# A helical minibinder against a bacterial acylphosphatase

The target was an acylphosphatase from an Elusimicrobiota bacterium, possibly one domain of the full protein: MGETLICVRIIVKGRVQGIGYRWFVQEIAQQENICGYVKNNIDGSVEIVAESYQKTNIDRFIQRIKTEHDYAIIKDIEVQPLPPKNYKNFKILF

The starting design was an 86-residue minibinder: NKEKKEKRFIKYIKLQKKEIKEFMKIAVKTGDEEAIDLLYIELRDSVEVIKKLKKKSPNNKDVKKLLKELEKQSKKFKKIIKKFKQ

Predicted structure:
Amino acid sequence: MGETLICVRIIVKGRVQGIGYRWFVQEIAQQENICGYVKNNIDGSVEIVAESYQKTNIDRFIQRIKTEHDYAIIKDIEVQPLPPKNYKNFKILF
Amino acid sequence: NKEKKEKRFIKYIKLQKKEIKEFMKIAVKTGDEEAIDLLYIELRDSVEVIKKLKKKSPNNKDVKKLLKELEKQSKKFKKIIKKFKQ
């Protein structure tokens, strides 16, 4: 059985800092079995690395972080593939 | 419903507040100027957001208490940043 670990970098732009968005993202990641990290960038965006063997989990994760924070205003989301790093949990970085 | 959404939002801000305090200690100790700036900006932004929430929910004691705590923490961080960057 050939499982392929999928890793993406996600950049979330809009009003996404100062509203607990990273903790919201970590909660969704835990529910969708996503490993990786989330951090704030100095330009006001939020950077997420999301890793899973299940592409459908990554797709659901992206949809949920886009729509389920009641106080975020999301203007754009960029997704790029990354080489897998075999993350073991989902961390908030500063 | 509105009350449930506010309670969840307050939970996230409380977790953020606690983690920012811990990471600021580390960032200052290691001289990480970018992290120091990002942590302060996020804390300051949280103060403004909770001020707006207090106006919408003036009788919510949790919002009142959280705002006081955030404002106190923000004042402390502002002093730390000025000392670090002089």

The site included a target helix bearing R22, W23, F24 and E27, the loop from Q17 to G20, a second loop from H69 to Y71, the turn around N40 and I42, and the terminal F94. Two binder helices lay across it. All structures and binding effects described here were computed, and none was measured. Each step was applied to the incumbent, the best design up to that point, and compared with it.

## Helix 1 and the target's aromatic residues

The first step, F9A+E19T, ranked lower than the starting design. Binder F9 had rested against target I19, H69 and Y71, whereas alanine reached only Y71. Threonine at binder position 19 kept the contacts with target W23 and F94. Removal of the ring was the more visible loss, although the two mutations were not separated.

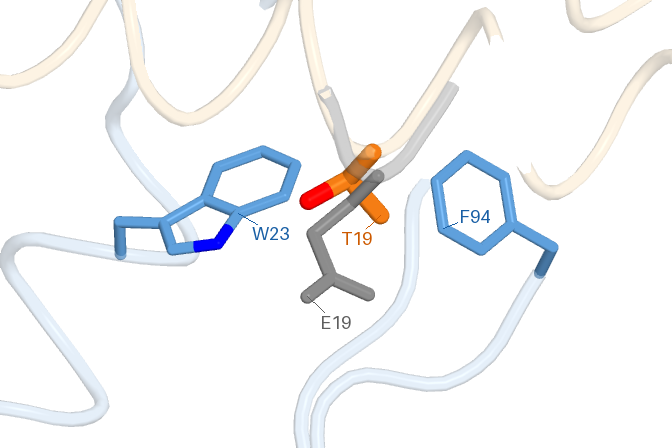
E19T beside target W23 and F94, with the old side chain in gray, the new one in orange and target residues in blue. Here and below, any dashes link polar atoms that lie close in one sampled model; the discussion ignores those that don't recur across predictions.

I13V left predicted affinity essentially unchanged. Valine met target I19 just as isoleucine had, suggesting that the extra carbon contributed little. The starting design remained the incumbent.

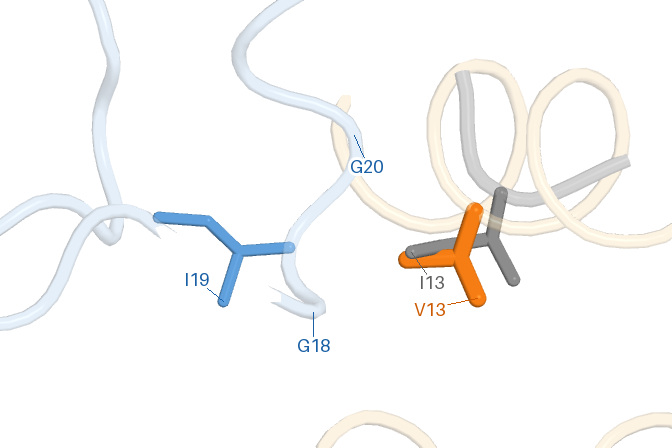
I13V beside target G18, I19 and G20.

Y12H was inferior by the score. Binder Y12 had lain against target G20, W23, F24 and E27 and formed a hydrogen bond with E27. Histidine kept that bond but no longer packed against E27. Binder K11 also lost its salt bridge to that glutamate, while binder R8 gained contact with target F24. The smaller, more polar ring probably suited this largely hydrophobic surface less well.

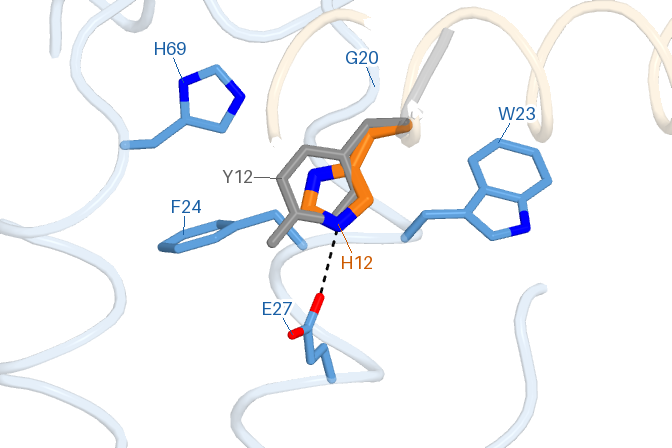
Y12H with target G20, W23, F24, E27 and H69.

With F9Q+E42S, predicted affinity decreased sharply. The step removed both the binder's ring at target I19, H69 and Y71 and the glutamate that had formed a salt bridge with target R22 and a hydrogen bond with N40. The variant could not be placed reliably, so neither loss could be singled out.

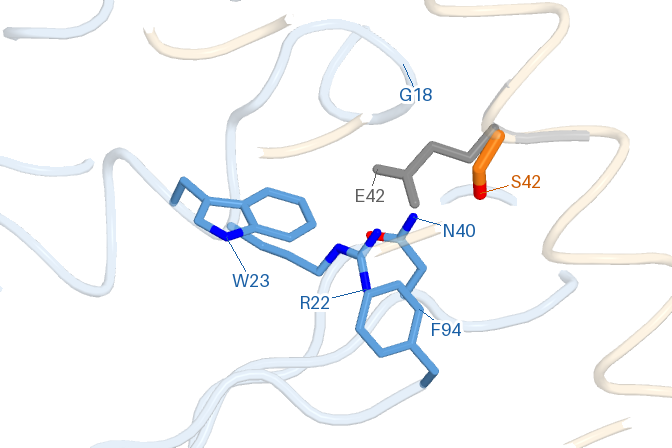
E42S, laid onto the earlier design's pose, with target G18, R22, W23, N40 and F94.

Y12M+E19K ranked lower, and its binding mode was uncertain. Methionine gave up the tyrosine's hydrogen bond to target E27, while lysine put a positive charge beside target W23 and F94, not far from R22. Charge repulsion was a plausible contributor, but an unproven one.

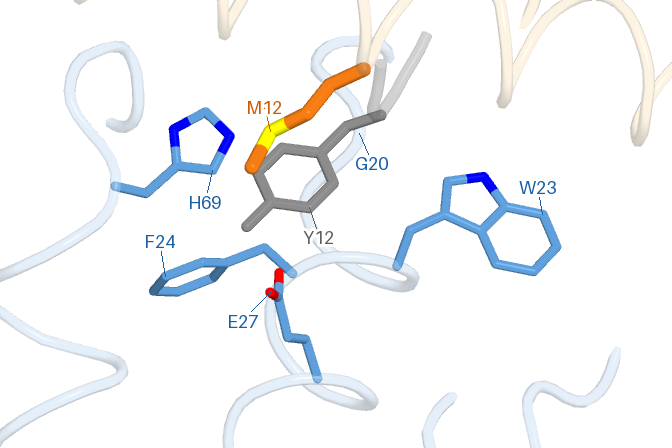
Y12M with target G20, W23, F24, E27 and H69.

R8E+F9A was far inferior by the score and yielded no dependable pose. Binder R8 had made no lasting target contact, but reversing its charge near target E27 and D70 may have compounded the loss of the F9 ring.

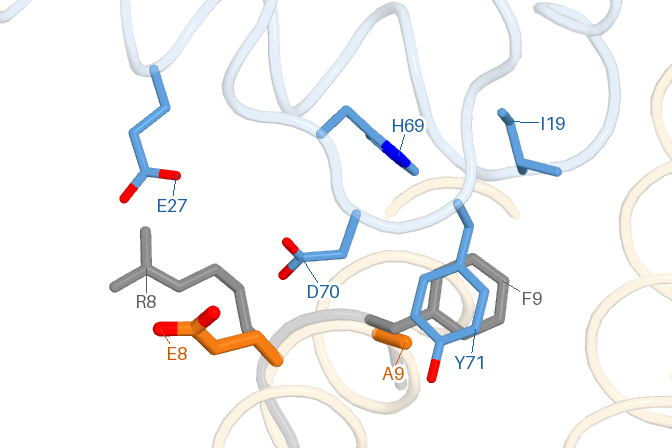
R8E+F9A, laid onto the earlier design's pose, with target I19, E27, H69, D70 and Y71.

## The surfaces around target W23, I42 and F94

Predicted affinity decreased with L38E. The leucine, on binder helix 2, had packed against target I42, whereas glutamate merely grazed target F94. A hydrophobic contact had been exchanged for a charge with no evident partner, which probably explained the decline.

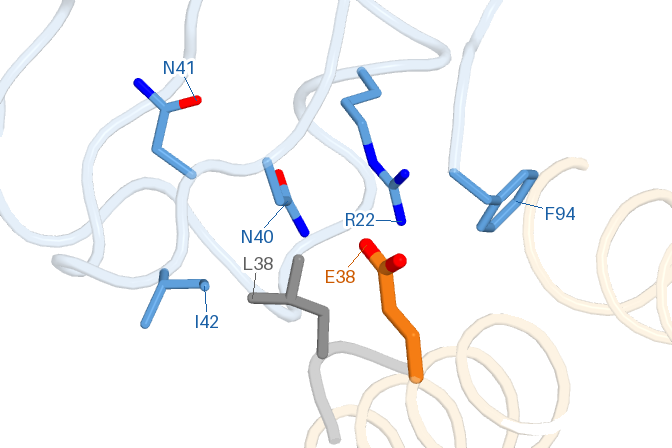
L38E with target R22, N40, N41, I42 and F94.

Y12L+A35V ranked about level with the incumbent and was not retained. Leucine still covered target W23 and F24, but the contacts with G20 and E27 disappeared, as did the salt bridge from binder K11. At binder position 35, valine lost the alanine's faint contact with target F94. Set beside the histidine variant, this suggested that hydrophobic cover at position 12 mattered more than the hydrogen bond.

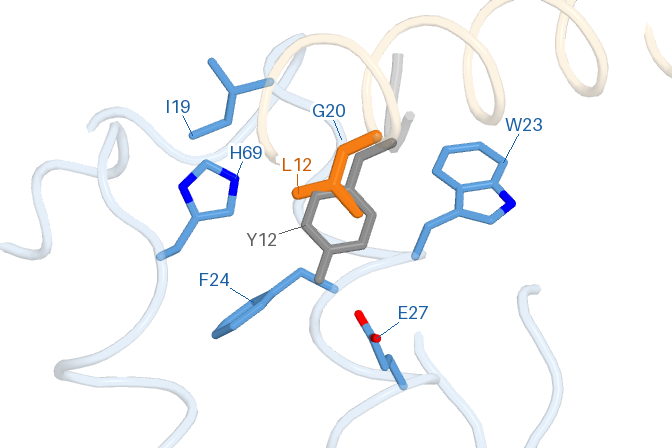
Y12L with target I19, G20, W23, F24, E27 and H69.

L39I+E42V ranked far higher and became the incumbent. Isoleucine preserved the leucine's contact with target F94. Valine gave up the glutamate's bonds to target R22 and N40 and packed against F94 as well. Binder I20 joined this cluster and binder L38 reached target N40, although binder Q16 lost its hydrogen bond to the backbone of target G20.

In this design, target R22 was paired with binder E19. Enclosing F94 in nonpolar side chains may therefore have been worth more than the original polar bonds, which carry a cost in displaced water. The gain belonged to the two mutations jointly.

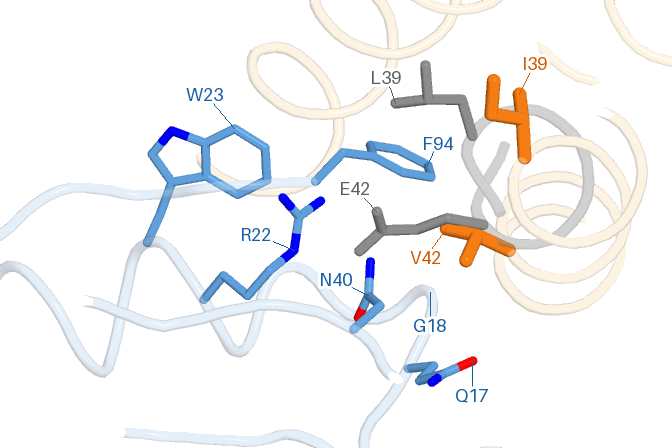
L39I+E42V with target Q17, G18, R22, W23, N40 and F94.

## The target's glycine loop and R22

S46K caused a large decrease in predicted affinity. Binder S46 had sat against target G18 and formed a hydrogen bond with its backbone. A glycine allows a very close approach, and the long, charged lysine probably could not fit the space that the serine had occupied. No reliable pose emerged to confirm this.

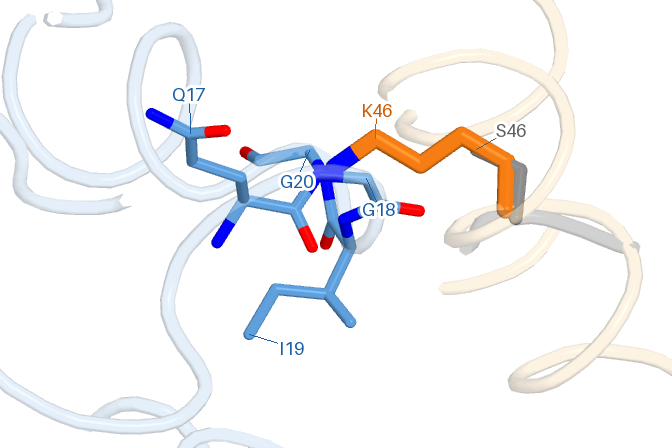
S46K, laid onto the earlier design's pose, with target Q17, G18, I19 and G20.

F9V+E19D ranked far lower, with no trustworthy arrangement of the complex. Valine offered less surface to target I19, H69 and Y71. Aspartate kept the charge of binder E19 but was one carbon shorter, perhaps too short both to pair with target R22 and to lie against W23 and F94. Both replacements also favor helices less than the originals did.

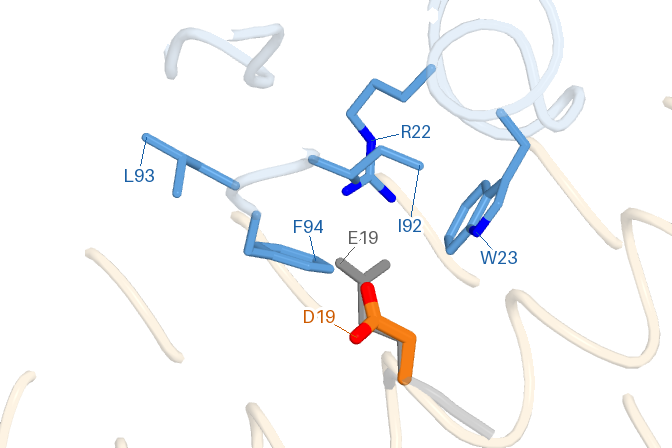
E19D, laid onto the earlier design's pose, with target R22, W23, I92, L93 and F94.

E19R+K52E was likewise far inferior by the score, and the binder's placement was unresolved. Glutamate at binder position 52 might have relieved the proximity of like charges between K52 and target R15. Arginine at position 19, however, replaced the partner of target R22 with another positive charge, which could have outweighed any such benefit.

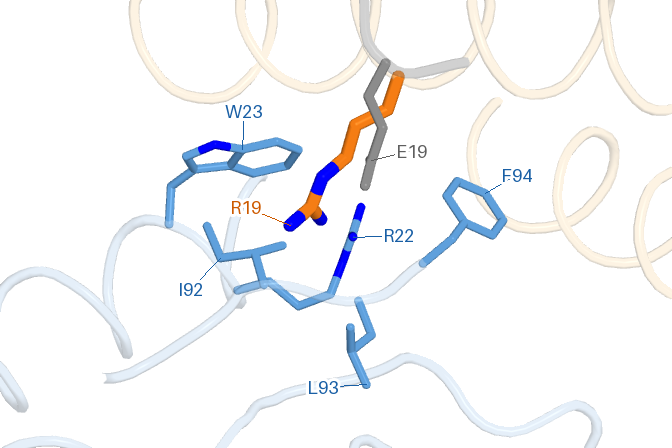
E19R, laid onto the earlier design's pose, with target R22, W23, I92, L93 and F94.

## Helix 2 from target I42 to Y71

Predicted affinity increased with I41R, which was carried forward. Binder I41 had made no consistent contact with the target. Arginine formed hydrogen bonds with target Q17 and with the backbone of target I42, although binder L38 lost touch with target N40. As the only mutation, it earned the credit, probably because its long side chain brought hydrogen-bond donors to polar groups that isoleucine could not engage.

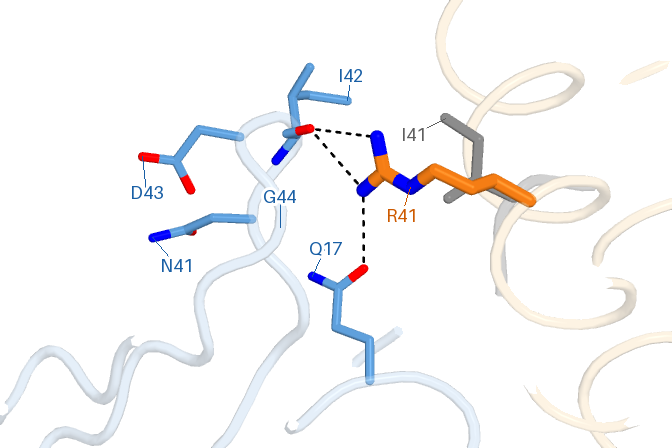
I41R with target Q17, N41, I42, D43 and G44.

L38F+V49F was superior by the score and became the next incumbent. Binder L38 had by then been touching target I42 and F94, and phenylalanine extended this to N40 and N41. Binder F49 kept the valine's contact with target I19 and added Y71. Meanwhile, binder F9 lost target I19 and binder I20 lost target F94. The larger rings seemed to take over some of their neighbors' packing while covering more surface, though their separate contributions were unknown.

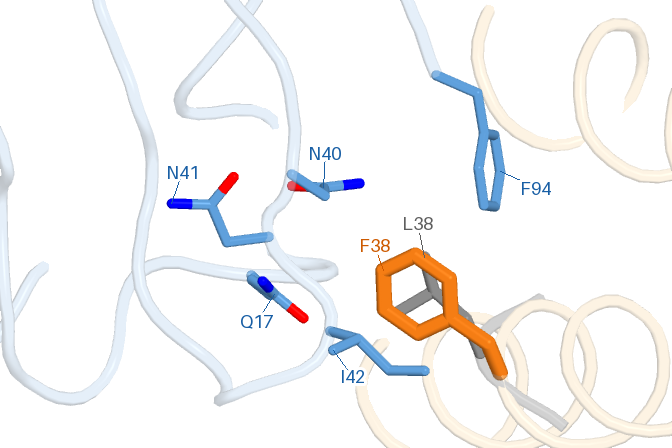
L38F with target Q17, N40, N41, I42 and F94.

F9V+V42E ranked far lower. Binder V9 kept target Y71 but lost H69. Glutamate at binder position 42 recovered its bonds to target R22 and N40, at the expense of the valine's packing on F94, and binder E19 lost its own bridge to R22. Along helix 1, the salt bridges to target D70 and E27 passed from binder K5 and R8 to R8 and K11, respectively, and K5 came against target Y71. The restored polar bonds evidently did not offset the combined losses.

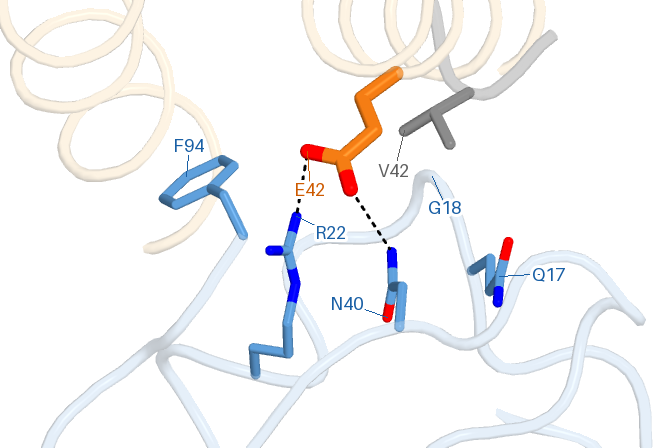
V42E with target Q17, G18, R22, N40 and F94.

Predicted affinity also decreased steeply with L15G+V42E, and the binder shifted on the target. Glycine replaced the leucine's packing against target W23 with a backbone hydrogen bond, and may have weakened the helix. Binder E42 again traded target F94 for R22 and N40, while the salt bridges from binder K5, R8 and E19 were lost. Two large declines sharing V42E pointed toward a preference for valine, although each included another potentially damaging mutation.

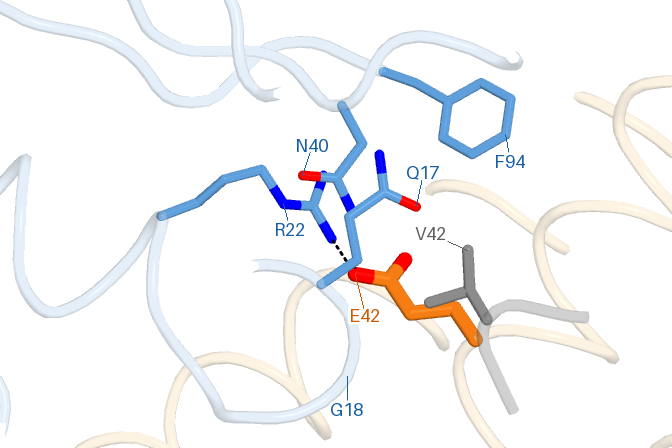
V42E with target Q17, G18, R22, N40 and F94.

D45L made no appreciable difference to the ranking and was not kept. The aspartate had only brushed target Q17 and G18, whereas leucine packed against Q17. Binder F9 moved from target H69 to I19, R8 replaced K5 as the partner of target D70, and K11 paired with target E27. These exchanges apparently balanced out.

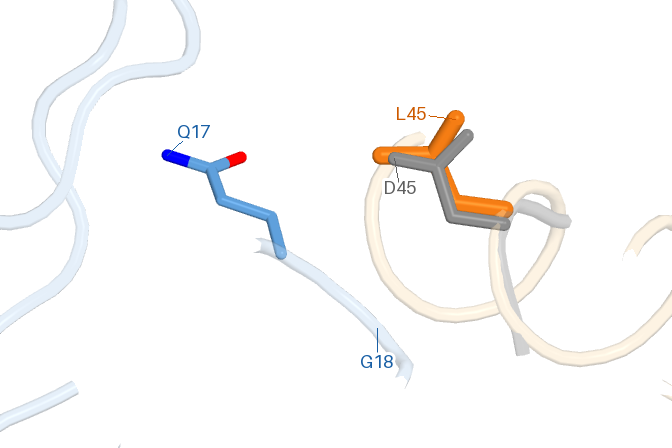
D45L with target Q17 and G18.

## The assembled interface

The best design carried L38F+L39I+I41R+E42V+V49F, all on helix 2. It ranked far higher than the starting design, and its interface was predicted with confidence.

Its sequence was: NKEKKEKRFIKYIKLQKKEIKEFMKIAVKTGDEEAIDFIYRVLRDSVEFIKKLKKKSPNNKDVKKLLKELEKQSKKFKKIIKKFKQ

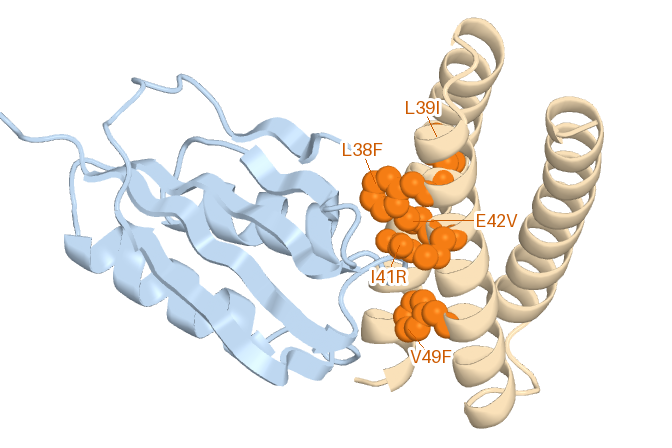
The whole final complex, with the target in pale blue, the binder in pale orange and side chains that differ from the start as orange spheres.

The predictions favored a nonpolar enclosure for target F94, built from binder F23, F38, I39 and V42, with F38 also covering target N40 to I42. Across the interface, they favored rings at binder positions 9 and 49 against target H69, Y71 and I19. Target W23 and F24 were best served by a sizeable hydrophobic residue at binder position 12, either tyrosine or apparently leucine, with L15 alongside W23.

Polar side chains were favored where they had specific partners: binder R41 at target Q17 and the I42 backbone, a small S46 at target G18, and E19 at target R22. Binder position 13 tolerated valine, and position 45 tolerated leucine.

The predictions argued against glutamate at binder position 38, histidine at 12 and lysine at 46. Less directly, because these changes came only in pairs, they also discouraged shrinking F9 or L15, shortening E19 or reversing its charge, and returning glutamate to position 42.